Researcher: The target is bacterial peptide methionine sulfoxide reductase MsrB: MKKIDKPDEYWQEHLTDEQYHICRLRGTELPFSGTLLHHRESGNYLCTCCKTPLFSHQNKYDSGCGWPSFDAPLSADVIRYLPDDSHGMQRTEIRCAACDSHLGHVFEDGPAATTGERYCVNSVSLYFRGDSVS

The starting nanobody, numbered sequentially along its chain, is: QVQLVESGGGLVRTGGSLRLSCAASGSISGFRGIKWYRQAPGLQREWIATITFFGKTHYASSVEGRFTGSRENEETVYLYLNNLEPEDTAVYYCEVIDLASRESYWGQGTQVTVSS

Co-folded model of the target and the binder:
Amino acid sequence: MKKIDKPDEYWQEHLTDEQYHICRLRGTELPFSGTLLHHRESGNYLCTCCKTPLFSHQNKYDSGCGWPSFDAPLSADVIRYLPDDSHGMQRTEIRCAACDSHLGHVFEDGPAATTGERYCVNSVSLYFRGDSVS
Amino acid sequence: QVQLVESGGGLVRTGGSLRLSCAASGSISGFRGIKWYRQAPGLQREWIATITFFGKTHYASSVEGRFTGSRENEETVYLYLNNLEPEDTAVYYCEVIDLASRESYWGQGTQVTVSS
């Protein structure tokens, strides 16, 4: 995975205030508020910041948690995992491995028939790119 | 290319215990659950457990309370089989899905035989 190392000024200039707050300052969008929550079209979900493909529609499912949810990323090397003890909880933060954008958290209560994992991702951290019509 | 090798099977009496292991080699995606299946003669493969990358195990109802999964590291998981019954006789397989190719990789299986 090729790293994308930009100064913070670049992100402030390139992102909206909301995107910057969520992606660079580790904010969280309100539950059930994200535009991609119920999105079902065929395609990939890219990092808002650097456009690295992160998730496929094939792994998206409705978890009822209020945020876009996936049972796996596109590949093992596109997600960076960090321990997160904030808010009195032991969670695992997920970030874009290329540019370190905050995405959300991964949990172990996902569908047992696939991976058992639930990637809970802010819609603001994702940019959807649909499949081309041929 | 991911290769999976199951081991630890064998012949045990009813009520006995075994420890199965699944070891991956090669370039594994590393962050996915590893699933255990079994296949009794003449039947289709049955999912029995999923061990997440983070170590939690999800179980089929048929084995819950008797089987315990654990993860040693990114490449190796165990399945502890306790209070075995003749109906547990099967070939046990592990599976992982390579996220890049989205293809499943299976081991060769390890035979578990439970005698009365």
């Amino acid at each position: 995975m090729k790293k994308i190392d930009k100064p913070d000024e670049y992100w402030q200039e390139h992102l909206t205030d909301e995107q910057y707050h969520i992606c660079r300052l580790r904010g969280t969008e309100l539950p059930f508020s994200g535009t991609l929550l119920h999105h079902r079209e065929s395609g990939n979900y890219l990092c808002t910041c650097c456009k690295t493909p992160l998730f496929s529609h094939q792994n998206k499912y409705d978890s009822g948690c209020g945020w876009p949810s996936f049972d796996a990323p596109l590949s093992a090397d596109v997600i960076r995992y960090l321990p997160d003890d904030s808010h009195g909880m032991q969670r695992t933060e997920i970030r874009c491995a290329a540019c370190d954008s905050h995405l959300g958290h991964v949990f172990e209560d996902g569908p047992a028939a696939t991976t058992g994992e639930r990637y809970c991702v802010n819609s603001v951290s994702l940019y959807f790119r649909g499949d081309s019509v041929s | 290319q991911v290769q999976l090798v199951e081991s630890g099977g064998g012949l045990v009496r009813t009520g006995g215990s075994l420890r199965l292991s699944c070891a991956a080699s090669g370039s594994i995606s590393g962050f996915r659950g590893i699933k255990w299946y079994r296949q009794a003669p003449g039947l289709q493969r049955e999912w029995i457990a999923t061990i997440t990358f983070f170590g939690k195990t999800h179980y089929a109802s048929s084995v819950e309370g008797r089987f315990t999964g654990s993860r040693e590291n990114e490449e190796t998981v165990y399945l502890y089989l306790n209070n075995l019954e003749p109906e547990d006789t099967a070939v046990y397989y592990c599976e992982v899905i390579d996220l890049a190719s989205r293809e499943s990789y299976w081991g060769q299986g390890t035979q578990v035989t439970v005698s009365s």

Modeller: All structures and binding effects here come from computation rather than measurement.

Researcher: The first trial is K56→E in the binder's CDR2. The lysine packs against target E108 and hydrogen-bonds to it through its own backbone. True or false: this change weakens predicted binding.

Modeller: True, it is predicted to weaken. The variant has no reliable placement on the target, so its contacts are unknown. Putting a negative charge beside E108 probably introduces repulsion. The starting design remains the template, the best design so far.

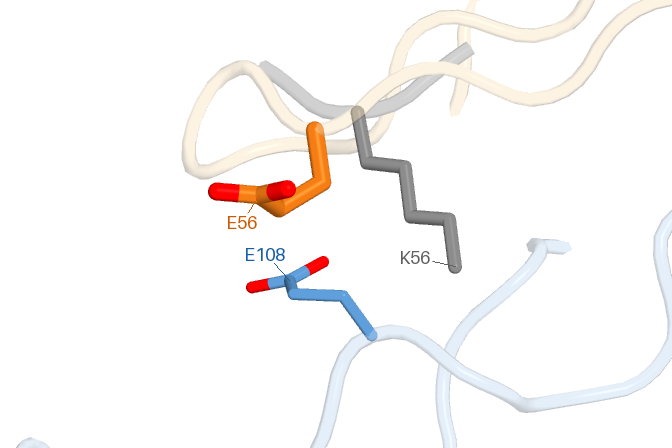
K56→E beside target E108, with the old side chain in gray, the new one in orange and the target in blue. Dashes in these pictures mark polar contacts in a single prediction; a bond that most other predictions lack is treated as absent in the text.

Researcher: Binder G55, also in CDR2, only grazes target E108. If the binder carried G55→T, would its predicted binding get stronger?

Modeller: Yes, it would. The backbone of T55 hydrogen-bonds to E108. Threonine is less flexible than glycine, so it may hold the loop in a shape that suits this bond. The variant becomes the template.

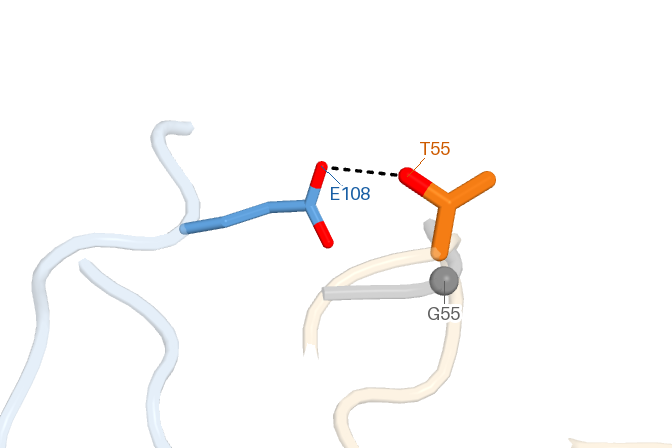
G55→T beside target E108.

Researcher: Now T55→K + R102→Q. Binder T55 makes that backbone bond, while R102 in CDR3 hydrogen-bonds to target Q58 and N59 and packs against Q58. Will the target be bound less tightly?

Modeller: Yes, much less tightly by prediction, with no convincing pose. Glutamine is shorter than arginine and may not reach the same partners, while lysine may not shape CDR2 as threonine does. Either change could be responsible.

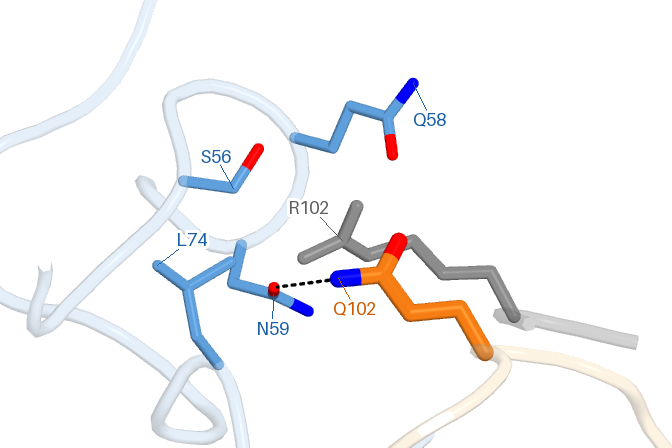
R102→Q with target S56, Q58, N59 and L74.

Researcher: Take G30→R + F54→L. Binder G30 in CDR1 just brushes target A76, and F54 in CDR2 rests against Y81, V106, E108 and E117. Would you keep this variant or drop it?

Modeller: Drop it; predicted binding suffers badly, and the placement is uncertain. Arginine adds bulk where there was no side chain, and leucine replaces an aromatic ring, but this pair cannot show which matters.

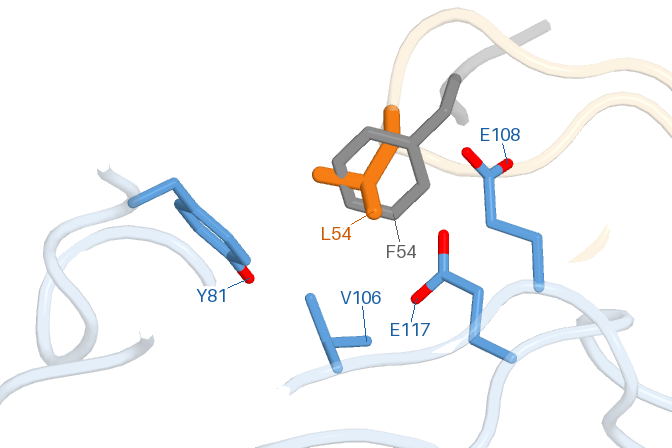
F54→L among target Y81, V106, E108 and E117.

Researcher: In S29→L + R102→S, the binder's CDR1 serine has only a glancing contact with target A76, and the arginine bonds to Q58 and N59. Is this variant worse at binding than the template?

Modeller: Yes, it is predicted to be far worse, and no dependable complex emerges. Serine is probably too short to replace the arginine's hydrogen bonds, although the leucine may contribute to the loss.

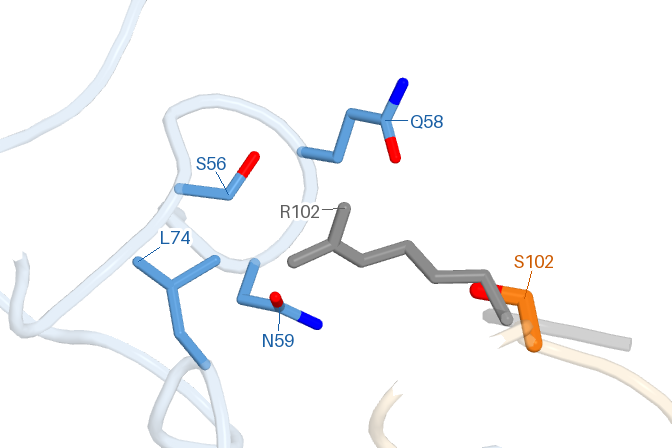
R102→S with target S56, Q58, N59 and L74.

Researcher: Binder F53 in CDR2 hydrogen-bonds through its backbone to target E117. Is F53→V expected to keep, gain or lose binding?

Modeller: It is likely to lose binding. V53 retains the bond to E117, so the contacts don't explain the decline. Valine branches close to the backbone, which might suit this loop less well.

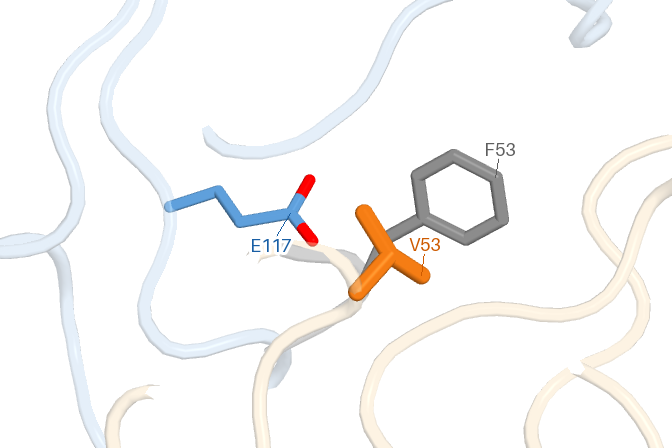
F53→V beside target E117.

Researcher: Consider K35→L + T50→Q. Binder K35 in CDR1 hydrogen-bonds to the backbone of target A113. T50 in CDR2 bonds to the backbone of A112 and packs against A112 and T115. True or false: the pair makes a weaker binder.

Modeller: True, far weaker in the prediction, with no trustworthy pose. Leucine's side chain cannot donate a hydrogen bond, and glutamine may be too long for the threonine's place. Both could disturb the hold on this target loop.

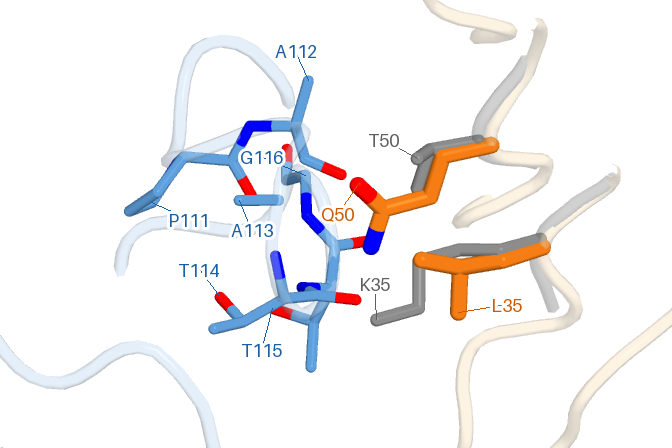
K35→L + T50→Q laid onto the template's pose, with the target loop from P111 to G116.

Researcher: If the binder carried K35→L + R102→K, changing the residues that bond to target A113 and to Q58 and N59, would binding get stronger?

Modeller: No, it is expected to weaken sharply, and the binder's position is unresolved. Lysine preserves the charge at 102 but lacks arginine's broad, flat hydrogen-bonding group. Position 35 also loses its donor, so I cannot separate the effects.

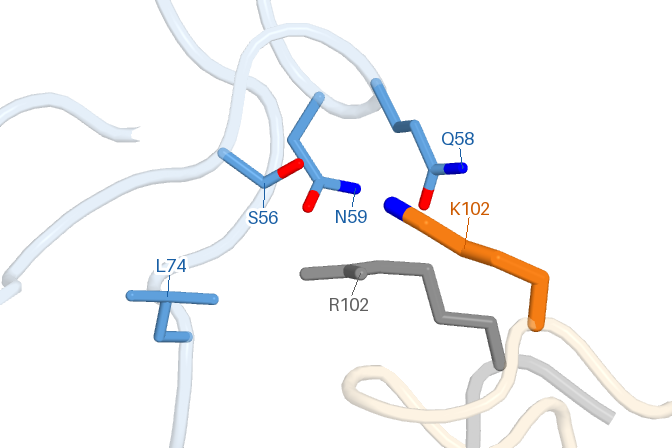
R102→K laid onto the template's pose, with target S56, Q58, N59 and L74.

Researcher: Next is F54→R + R102→L. Binder F54 lies against target Y81, V106, E108 and E117, and R102 engages Q58 and N59. Will the target be bound less tightly?

Modeller: Yes, predicted binding falls steeply, without a credible pose. Arginine at 54 could pair with the glutamates, but might sit poorly against hydrophobic V106. Leucine at 102 has no polar group for Q58 or N59. Either or both may be costly.

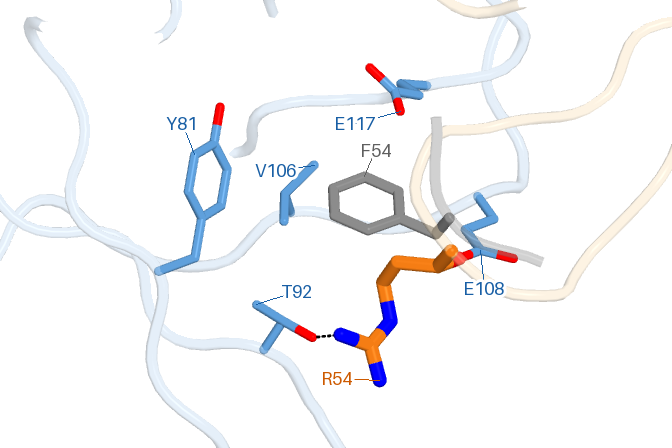
F54→R among target Y81, T92, V106, E108 and E117.

Researcher: What about G33→D + R102→K? Binder G33 in CDR1 lightly touches target T114 and T115, and R102 bonds to Q58 and N59. Keep or drop?

Modeller: Drop it; modelled binding is much poorer, and the arrangement is too uncertain to read contacts from. Aspartate may crowd the target loop, or lysine may be an inadequate substitute for arginine.

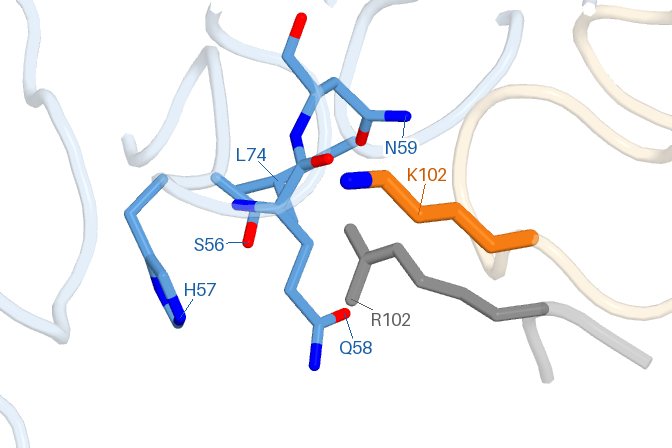
R102→K laid onto the template's pose, with target S56, H57, Q58, N59 and L74.

Researcher: T52→N + T55→N alters two CDR2 threonines. Binder T52 hydrogen-bonds to target E108 and packs against G116 and E117, while T55 bonds to E108 through its backbone. Is this variant worse than the template?

Modeller: Yes, far worse by prediction, and it finds no well-defined placement. Asparagine is polar too, but differs in reach and branching. I suspect that geometry around E108 matters, at one position or both.

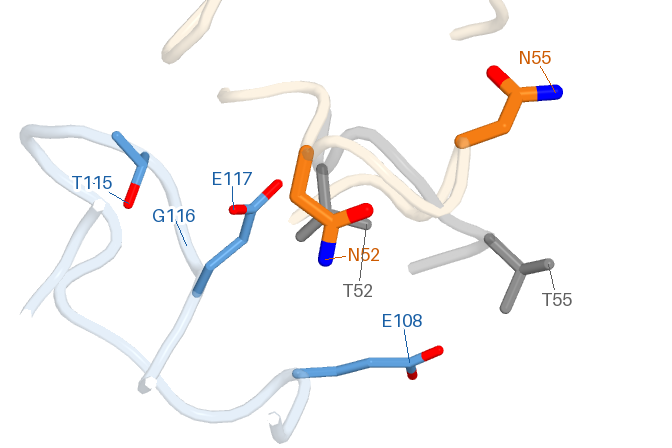
T52→N + T55→N with target E108, T115, G116 and E117.

Researcher: Then F53→N + F54→L. Binder F53 has its backbone bond to target E117, and F54 contacts Y81, V106, E108 and E117. Should I expect binding to be kept, gained or lost?

Modeller: Expect a large gain. N53 preserves the bond to E117, and L54 packs against just V106 and E108. Elsewhere, binder R32 in CDR1 picks up packing on target Y81 and a hydrogen bond to Y119, and K35 now packs against A113.

The smaller leucine may leave R32 room to settle against Y81, while asparagine may favor the loop's turn. Neither change is tested alone, so the credit belongs to the pair. Since F54→L also appears in the much poorer variant with G30→R, its partner evidently matters. The new template carries G55→T + F53→N + F54→L.

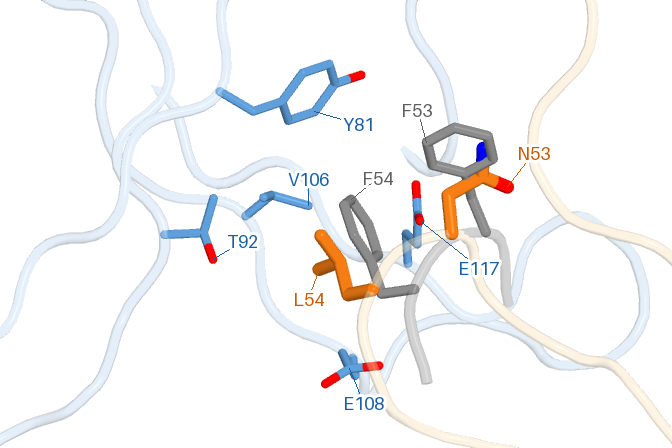
F53→N + F54→L with target Y81, T92, V106, E108 and E117.

Researcher: On this template, binder R102 still bonds to target Q58 and N59 and packs against Q58. True or false: R102→L alone weakens binding.

Modeller: True, and the predicted loss is large. L102 hardly reaches Q58 and makes no hydrogen bonds there. Binder R32 also loses its bond to target Y81. This isolates position 102 and suggests that the arginine anchors the binder, which would fit the earlier losses in pairs that replace it.

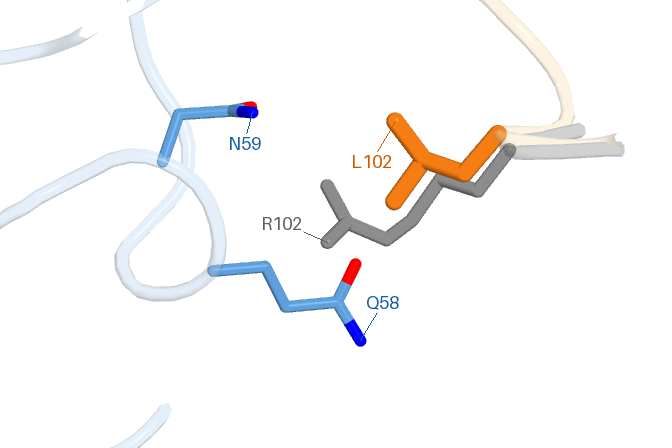
R102→L beside target Q58 and N59.

Researcher: Binder L99 in CDR3 packs against target L74 and S75, while R102 holds Q58 and N59. With L99→I + R102→G, would binding get stronger?

Modeller: No, it is predicted to get much weaker, with no reliable pose. Glycine removes the arginine side chain entirely, which is probably enough to explain the loss. That tells us little about isoleucine at 99.

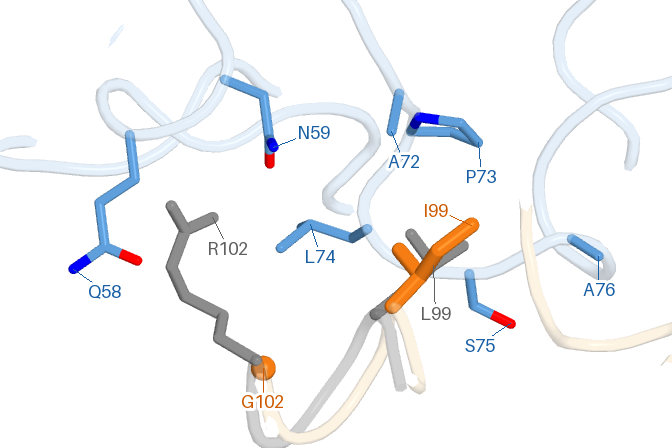
L99→I + R102→G with target Q58, N59 and the stretch from A72 to A76.

Researcher: Binder K35 packs against target A113 and hydrogen-bonds to its backbone. Will the target be bound less tightly after K35→R?

Modeller: No, about equally tightly in the prediction. R35 packs against A113 and T114, and the hydrogen bond moves to the backbone of T114. The loop seems to accept either long, positive donor. With no clear gain, the template keeps lysine.

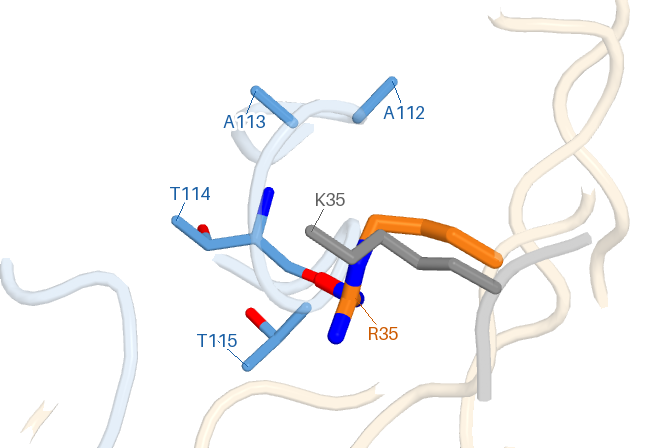
K35→R with target A112, A113, T114 and T115.

Researcher: Which design is best overall, and what does this target want from a binder?

Modeller: The best carries F53→N + F54→L + G55→T. It has a confidently modelled interface and is predicted to bind far better than the start: QVQLVESGGGLVRTGGSLRLSCAASGSISGFRGIKWYRQAPGLQREWIATITNLTKTHYASSVEGRFTGSRENEETVYLYLNNLEPEDTAVYYCEVIDLASRESYWGQGTQVTVSS

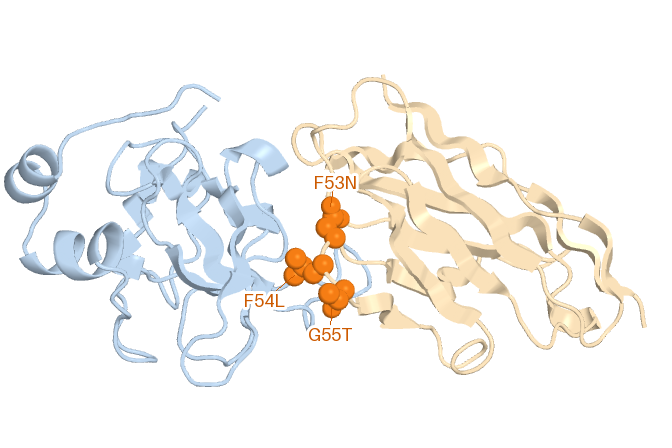
The final complex, with the target in pale blue, the binder in pale orange and the side chains that differ from the start as orange spheres.

Modeller: The predictions favor a CDR2 fitted around target E108 and E117. That means threonines at binder positions 52 and 55, lysine at 56, and polar N53 paired with hydrophobic L54, which lies against target V106. Binder backbone bonds do much of the work here, so loop shape probably counts alongside side-chain chemistry.

They also favor arginine at binder 102 for target Q58 and N59, and lysine or arginine at 35 for the backbone of A113 or T114. Binder T50 bonds to the backbone of target A112, and L99 provides hydrophobic packing against L74 and S75. Binder R32 bonds to target Y81 and Y119 and forms a salt bridge with E117, while framework W47 and CDR2 H58 pack against A112, though no trial changes those three.

The predictions argue against glutamate at binder 56, valine at 53 and replacing R102. Larger residues at 29, 30, 33 or 50, leucine at 35, arginine at 54, asparagine at 52, and lysine or asparagine at 55 also deserve caution, but that evidence comes only from paired changes.